User: I want to learn what makes a binder better against one particular target, taking edits one at a time.
Target: MTQYEVNAEAMGKASVDVARVRDQLVGQLNSLRGQLEPLQGQWKGEASKAFQTLMRSWGEQTLKLNNALGVISDQLGQSGKSYIRREQQATEGMSSIRAGLEGL
Starting binder: GVEDEEDKKKAKKVLKKLKKAAKFLEKSFDKLEKIINKLKDKVEKNADDGDDSKKAKATISFVKKKLAESKEYAKKLTEQMISKMKMILALLA

In silico complex, binder last:
Amino acid sequence: MTQYEVNAEAMGKASVDVARVRDQLVGQLNSLRGQLEPLQGQWKGEASKAFQTLMRSWGEQTLKLNNALGVISDQLGQSGKSYIRREQQATEGMSSIRAGLEGL
Amino acid sequence: GVEDEEDKKKAKKVLKKLKKAAKFLEKSFDKLEKIINKLKDKVEKNADDGDDSKKAKATISFVKKKLAESKEYAKKLTEQMISKMKMILALLA
């Protein structure tokens, strides 16, 4: 296995592993939010308002964490694909040049 | 009264769940750091002085920075949520 293939495989595996931790993290936070939302109607006054604010903030924070971990996963995945794509572009470039010359 | 004690029990249960969520987040970031550190070690052991190795190292550096920022963000947010829930408990007292 070439150095390019080793790095691409490692980047790709890390991307998948990060995505799995991301899904588990976000899934747990959303599940807990869903467990807590029905409690909103069980309190009155200022406590109810404070809980509503907490639940909205929970949703916003979960989305922000989801997006941040997505950037990490995507960066690792794109870097792995860049290694493979550069090797394929070099090979495909030679094939395209050959095919064009033969067509003349 | 009885209703107030039920509200306090529910609020204490929520606080306990928030503390468990904070611990879960900490463990999740530990896993993420291990994944990135293993990647870093593998890339460095197979590295040469070529541009592809330099780009791989730059990617890992960027990712480690973003992970550290996300971890600090998650810590601050869970601390704020726990603090707000303690304030709710005080209001129910």
What is this target, and what does the site look like?

Expert: It is an ESAT-6-like protein from Allokutzneria, and the binder is a 93-residue minibinder. The target's site is mostly helical and largely greasy: V18, V21, L25, L29 and L69 line one stretch, and W43, F51, L54 and W58 another. Polar residues such as Q3, Q42 and Q75 sit among them. The binder lays two helices across it. Nothing here is measured: the structures are modelled, and each edit's effect is inferred from how a structure prediction model scores the interface. The baseline is the best design so far, at first the starting binder.

User: Begin near the end of the binder's helix 1. Is N to P at position 46 something I'd regret ordering, binding-wise?

Expert: Not really; predicted binding is about unchanged, and the baseline stays as it is. In the baseline, N46 makes a hydrogen bond from its backbone to the target's Q3 and packs against V6. P46 keeps neither contact, though the binder's V43 now reaches the target's N7. The likely reading is that this end of the helix adds little that the rest of the interface can't cover.

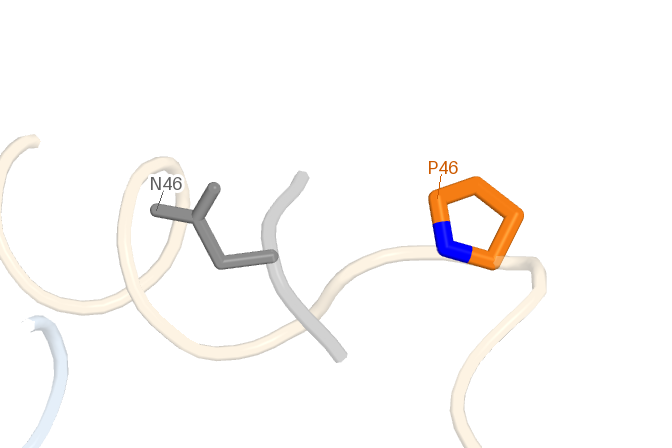
N to P at position 46, old side chain gray and new one orange, with the old binder laid onto the new pose; target residues would be blue, but none is close enough to be drawn. Each close-up shows one of several predicted models, with close polar atoms joined by dashes; the description keeps to bonds found in a majority of the models.

User: True or false: compared with the baseline, F to S at position 62 changes binding to the target very little.

Expert: True, as far as the model can tell, so F62 stays. This helix 2 residue rests on the target's V71 and Q75. Serine is too small to fill that space, but it hydrogen-bonds to Q75, and the binder's K66 does the same. Those polar contacts may make up for the lost aromatic surface.

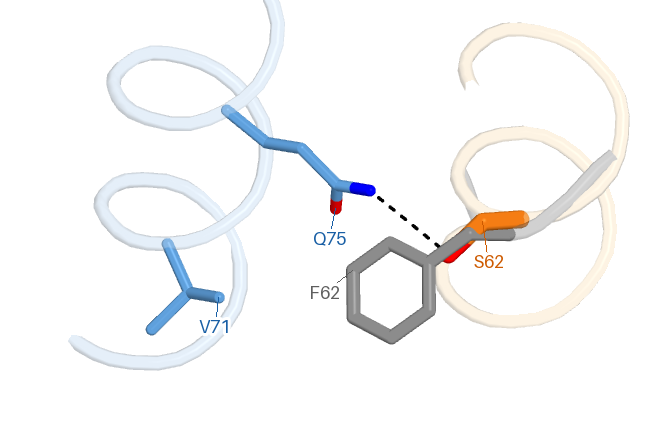
F to S at position 62, with the target's V71 and Q75.

User: Now the loop between the helices. Were the binder to carry D to N at position 48, how would it fare against the target?

Expert: Likely better than the baseline, so N48 is carried forward. D48 has no steady contact with the target, while N48 comes just within reach of the target's Q3. That touch is slight. The edit also removes a negative charge that had no partner on the target, which may matter as much as the new contact.

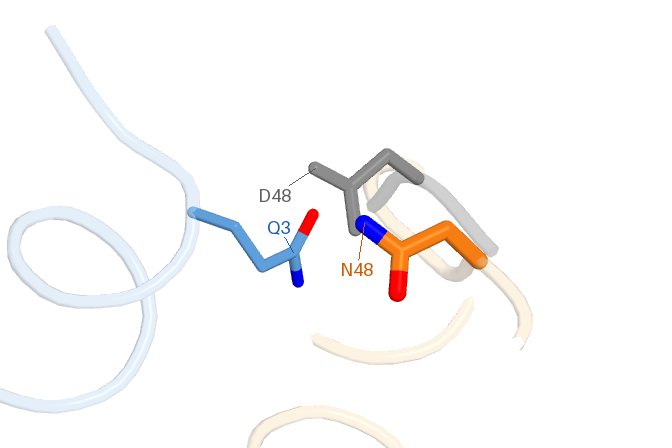
D to N at position 48, with the target's Q3.

User: Take a triple mutant on helix 1: L to N at 32, L to F at 39 and K to R at 42. Is it something I'd regret ordering?

Expert: Probably; predicted binding gets far worse, and the baseline keeps N48 alone. There, L32 packs on the target's V18, V21 and L69, L39 on A10, M11 and A14, and K42 on A10. For the mutant, the model settles on no reliable placement, so its new contacts can't be read. Polar asparagine in L32's greasy surroundings is a plausible culprit, but the three edits aren't separated.

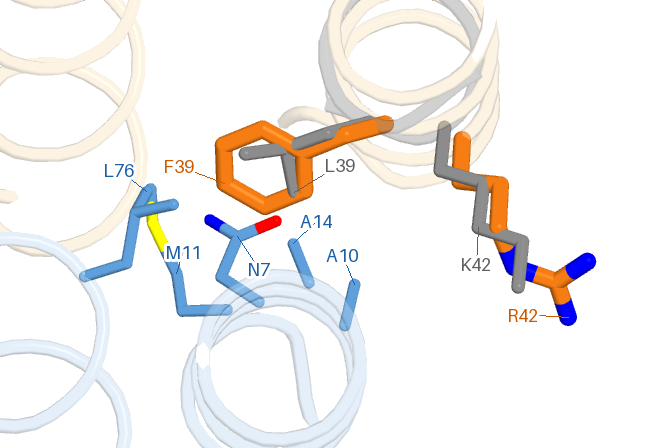
L to F at position 39 and K to R at position 42, laid onto the earlier design's pose, with the target's N7, A10, M11, A14 and L76.

User: True or false: K to N at 17, D to N at 52 and K to I at 76, made together, change binding very little.

Expert: False; binding is predicted to deteriorate badly, and none of the three is kept. Yet the contacts at these positions hardly move. On helix 1, N17 still packs on the target's L32, as K17 does. On helix 2, N52 keeps Y4 and adds Y83, while I76 loses only K76's light contact with Q61. Elsewhere, the binder's Y73 lets go of L65 and its K84 of L54. These changes look too small to explain so large a drop.

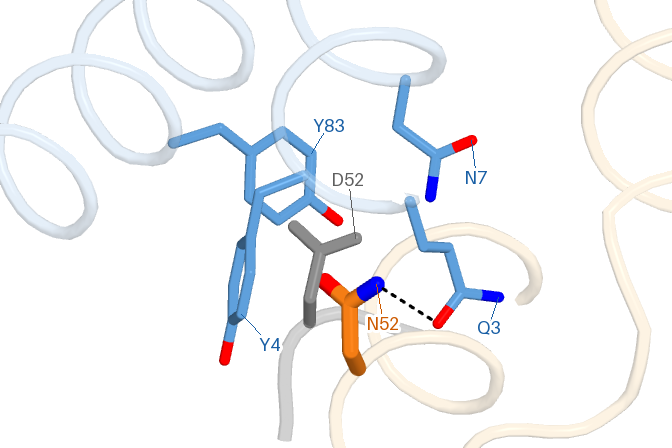
D to N at position 52, with the target's Q3, Y4, N7 and Y83.

User: Were the binder to carry L to K at 32, A to V at 47 and Y to D at 73, how would it fare?

Expert: Likely far worse than the baseline, which is unchanged. L32 sits on the target's V18, V21 and L69, and Y73, on helix 2, packs on K64 and L65. A47, in the loop, only grazes Q3. Again the model gives no dependable pose. Two of the edits put a charge where the baseline has greasy or aromatic contact, which probably hurts, though the shares of each can't be told apart.

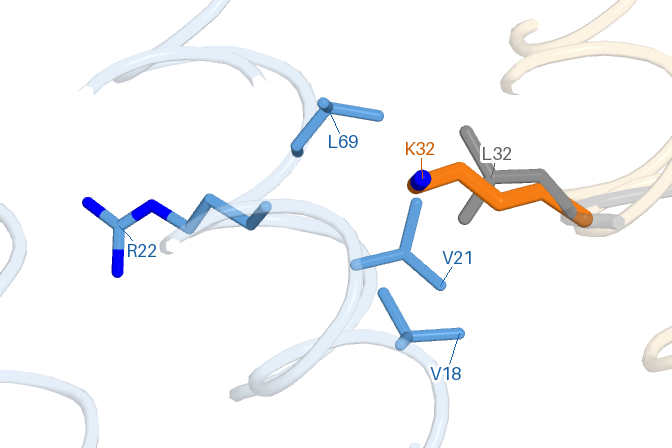
L to K at position 32, laid onto the earlier design's pose, with the target's V18, V21, R22 and L69.

User: Is the mutant with L to A at 25, A to F at 74 and I to N at 88 something I'd regret ordering?

Expert: Probably; the model expects much worse binding, and the baseline stands. L25, on helix 1, packs on the target's own L25 and on L29, and alanine is left with a faint touch on L65. On helix 2, F74 does gain L25 and L69. I88 gives up A50 and F51, and N88 ends up near N7 and A10 instead. The whole binder shifts, so the loss may come from trading two greasy anchors for smaller or polar groups, but no single edit can be blamed.

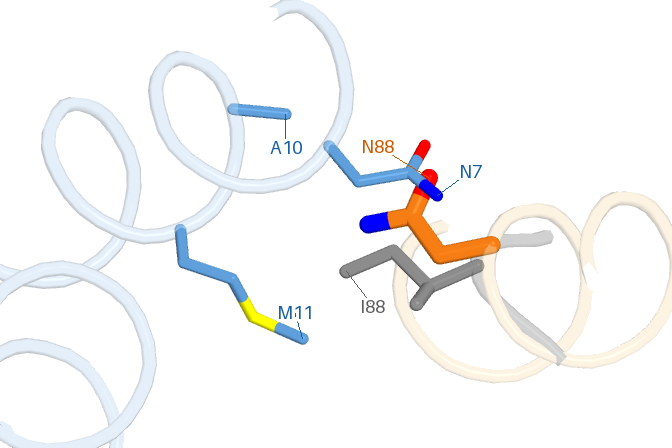
I to N at position 88, with the old binder laid onto the new pose and the target's N7, A10 and M11.

User: True or false: L to A at position 39, on its own, changes binding very little.

Expert: True, by prediction, and L39 stays. On helix 1, L39 packs on the target's A10, M11 and A14; alanine only brushes A10 and A14. A few neighbouring contacts slip too, including the binder's I35 on V18. The side chain's bulk seems expendable here, perhaps because so much other greasy surface remains.

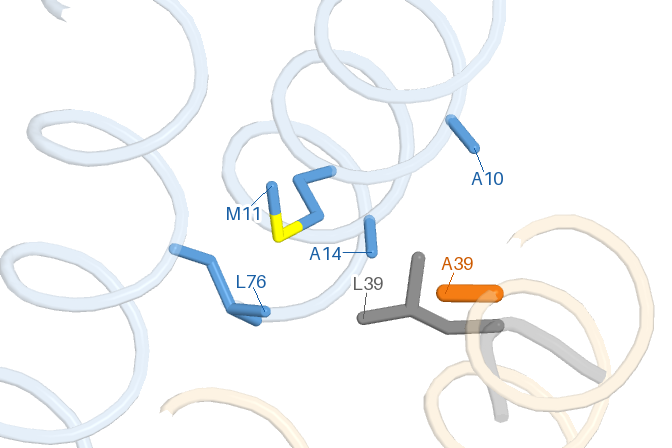
L to A at position 39, with the target's A10, M11, A14 and L76.

User: Three on helix 2: T to I at 59, S to A at 70 and K to F at 84. How would the binder fare with them?

Expert: Likely better than the baseline, so all three join N48 in a new one. I59 keeps T59's packing on the target's M11 but loses its hydrogen bond to S79. A70 touches nearly what S70 did. The biggest contact change is at 84: lysine packs on T53 and L54, whereas phenylalanine packs on W43, A50, F51 and L54. An aromatic ring should suit that greasy, aromatic patch better than a charged chain, though the trio was only tried together.

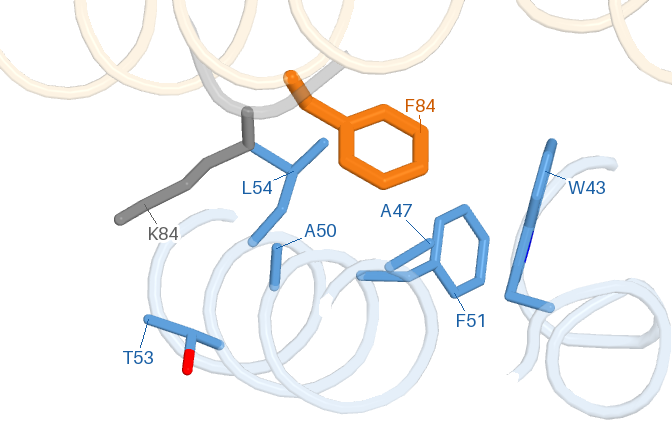
K to F at position 84, with the target's W43, A47, A50, F51, T53 and L54.

User: With that as the baseline, is M to L at position 81 something I'd regret ordering?

Expert: Not really; predicted binding is about the same, and M81 stays. This helix 2 residue packs on the target's W58, and leucine does so too while adding L54. Around it, contacts with L32 and L29 appear, and others with Q42, W43 and L54 fade. One greasy side chain replaces another of similar size, which fits the even result.

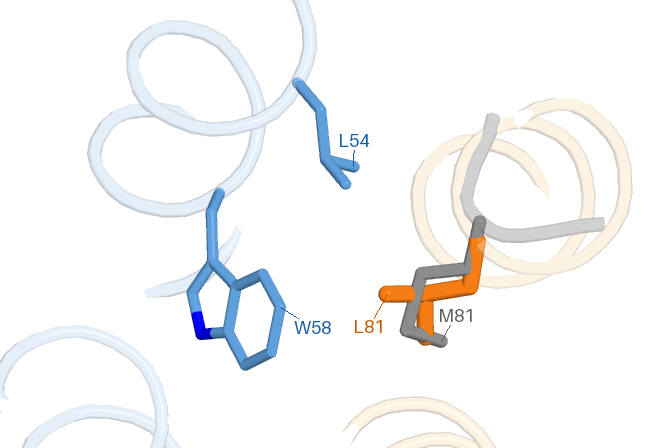
M to L at position 81, with the target's L54 and W58.

User: Back to the loop. True or false: N to H at position 48 changes binding very little.

Expert: True, on the model's evidence, so N48 remains. N48 packs on the target's Q3, and H48 hydrogen-bonds to that same residue. The binder's A11 loses its contact with W43. Both side chains are polar and can engage Q3, which may be why neither comes out ahead.

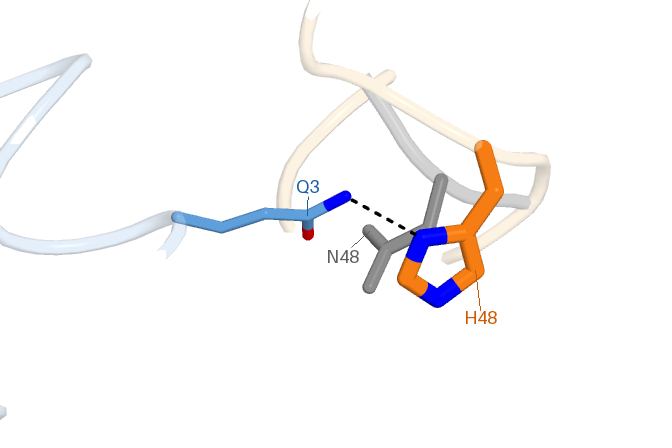
N to H at position 48, with the target's Q3.

User: Were the binder to carry A to T at position 21, how would it fare?

Expert: Likely on par with the baseline, which keeps A21. On helix 1, A21 packs on the target's W58. Threonine holds that contact and adds L32, while the binder's K17 loses L36 and its F24 loses Q24. The slightly larger side chain evidently fits, and the gains and losses roughly offset.

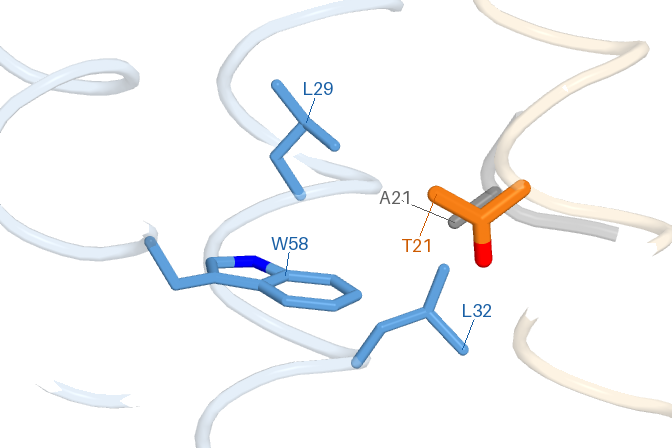
A to T at position 21, with the target's L29, L32 and W58.

User: Is V to A at position 63 something I'd regret ordering?

Expert: Not really; binding is predicted to hold steady, and V63 stays. From helix 2, V63 packs on the target's I72 and L76, and alanine barely reaches I72. Meanwhile the binder's D52 gains a hydrogen bond from its backbone to Y83. That new contact may offset the lost bulk.

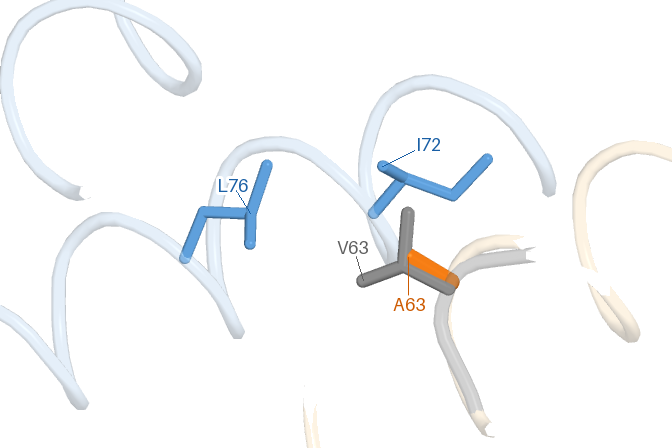
V to A at position 63, with the target's I72 and L76.

User: True or false: K to R at position 10 changes binding very little.

Expert: True, the model suggests, and K10 is retained. Near the start of helix 1, K10 packs on and hydrogen-bonds to the target's Q42. R10 keeps the packing without the hydrogen bond. The positive charge is the same, and that one bond seems to count for little.

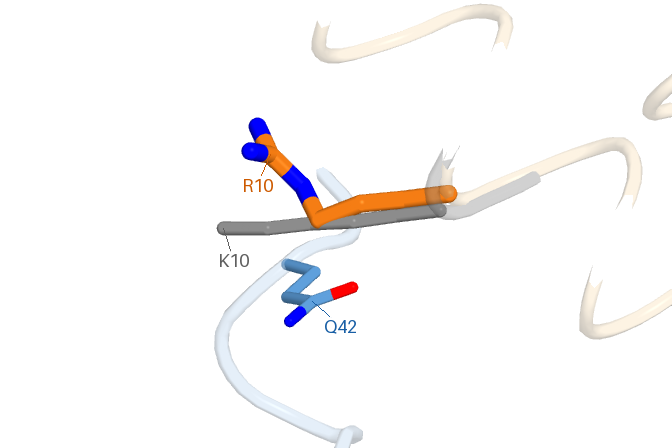
K to R at position 10, with the target's Q42.

User: Next, F to V at 29, L to H at 77 and F to Y at 84 together. How would that mutant fare?

Expert: Likely worse than the baseline, so none is adopted. On helix 1, F29 packs on the target's L65, and V29 has no steady contact. On helix 2, H77 still packs on W58 and Q61 as L77 does, and Y84 keeps all of F84's packing while its side chain hydrogen-bonds to the backbone of A47. The visible loss is therefore at 29, where valine is probably too small, but the edits weren't tested apart.

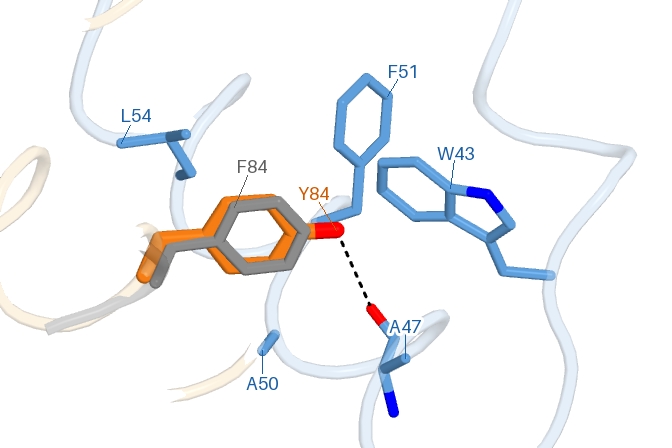
F to Y at position 84, with the target's W43, A47, A50, F51 and L54.

User: Is the helix 1 mutant with K to E at 17, L to A at 32 and V to I at 43 something I'd regret ordering?

Expert: Probably; predicted binding gets worse, and the baseline holds. K17 hydrogen-bonds to the target's Q35 and packs on L36, while E17 only grazes L32. A32 drops V18, V21 and L69 altogether. I43 does gain packing on M11. Losing the leucine's bulk at 32 is a likely contributor, alongside the reversed charge at 17.

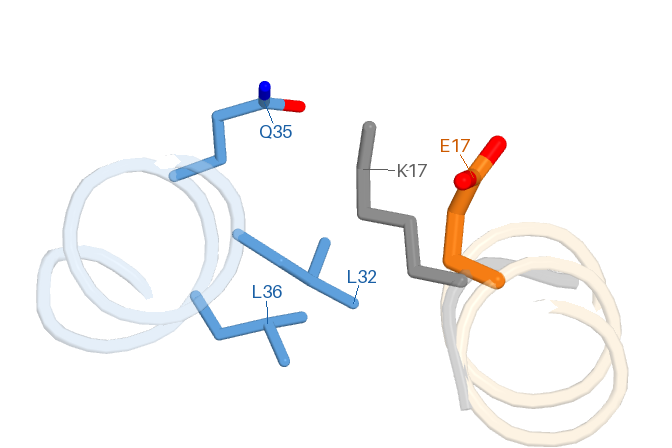
K to E at position 17, with the target's L32, Q35 and L36.

User: True or false: F to M at position 29, alone, changes binding very little.

Expert: True, according to the model, and F29 stays. F29 packs on the target's L65; methionine touches L65 and L25 only lightly, and a few nearby helix 1 contacts weaken. Methionine is still long and greasy, which may be enough at this spot.

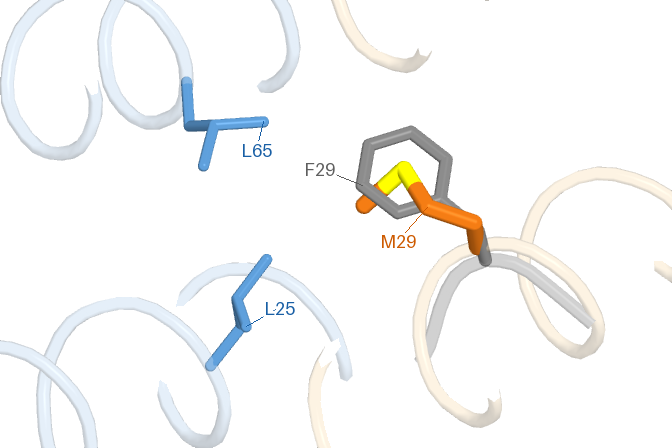
F to M at position 29, with the target's L25 and L65.

User: Were the binder to carry A to I at 21, L to I at 39 and A to M at 70, how would it fare?

Expert: Likely far worse than the baseline, which is left as it was. There, A21 packs on the target's W58, L39 on A10, M11, A14 and L76, and A70 lies lightly against L65, A68 and L69. The mutant gets no trustworthy pose, so its contacts explain nothing directly. Extra bulk at 21 and 70 may crowd the close-packed helices, but that is a guess about three edits at once.

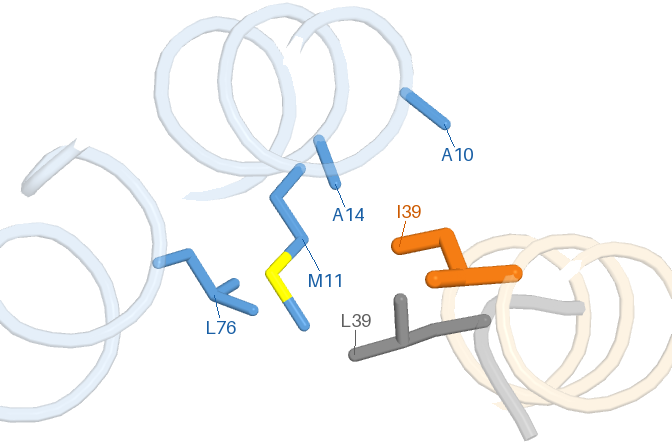
L to I at position 39, with the target's A10, M11, A14 and L76.

User: So which design comes out best overall?

Expert: The one with D to N at 48, T to I at 59, S to A at 70 and K to F at 84. It is predicted to bind far better than the starting binder, with a confidently modelled interface.
Best design: GVEDEEDKKKAKKVLKKLKKAAKFLEKSFDKLEKIINKLKDKVEKNANDGDDSKKAKAIISFVKKKLAEAKEYAKKLTEQMISFMKMILALLA

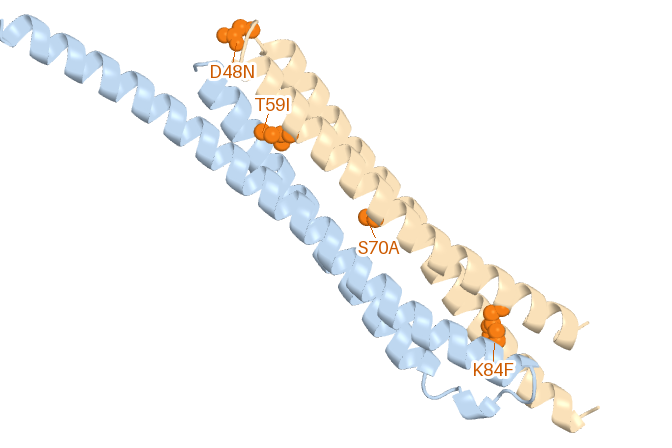
The whole final complex, target pale blue and binder pale orange, with the side chains that differ from the start as orange spheres.

User: What does this target want from a binder, then?

Expert: The predictions favor greasy side chains along both helices, set against the target's own greasy surface. Position 32 looks most demanding. Leucine there meets V18, V21 and L69, and the mutants with asparagine, lysine or alanine all fare worse, though always with other edits alongside. Position 84 seems to want an aromatic ring against W43, A50, F51 and L54: phenylalanine arrives in a winning trio, and tyrosine keeps the packing but sits in a losing one, so its own effect is open.

In the loop, position 48 gives the clearest lesson, because it was tested alone. Uncharged asparagine beats aspartate, and histidine does as well as asparagine, so a polar side chain without a negative charge near Q3 is favored.

Other positions are forgiving one at a time. Proline at 46, serine at 62, alanine at 39 or 63, leucine at 81, arginine at 10, threonine at 21 and methionine at 29 all leave predicted binding about level. That doesn't show they could all be combined.

What to avoid, on this evidence, is a polar, charged or much smaller side chain at 32. Be wary too of shrinking L25 while making I88 polar, of negative charge at 17, and of added bulk at 21 and 70; those warnings come from combined edits and stay tentative. Whether any of these designs really binds remains to be tested.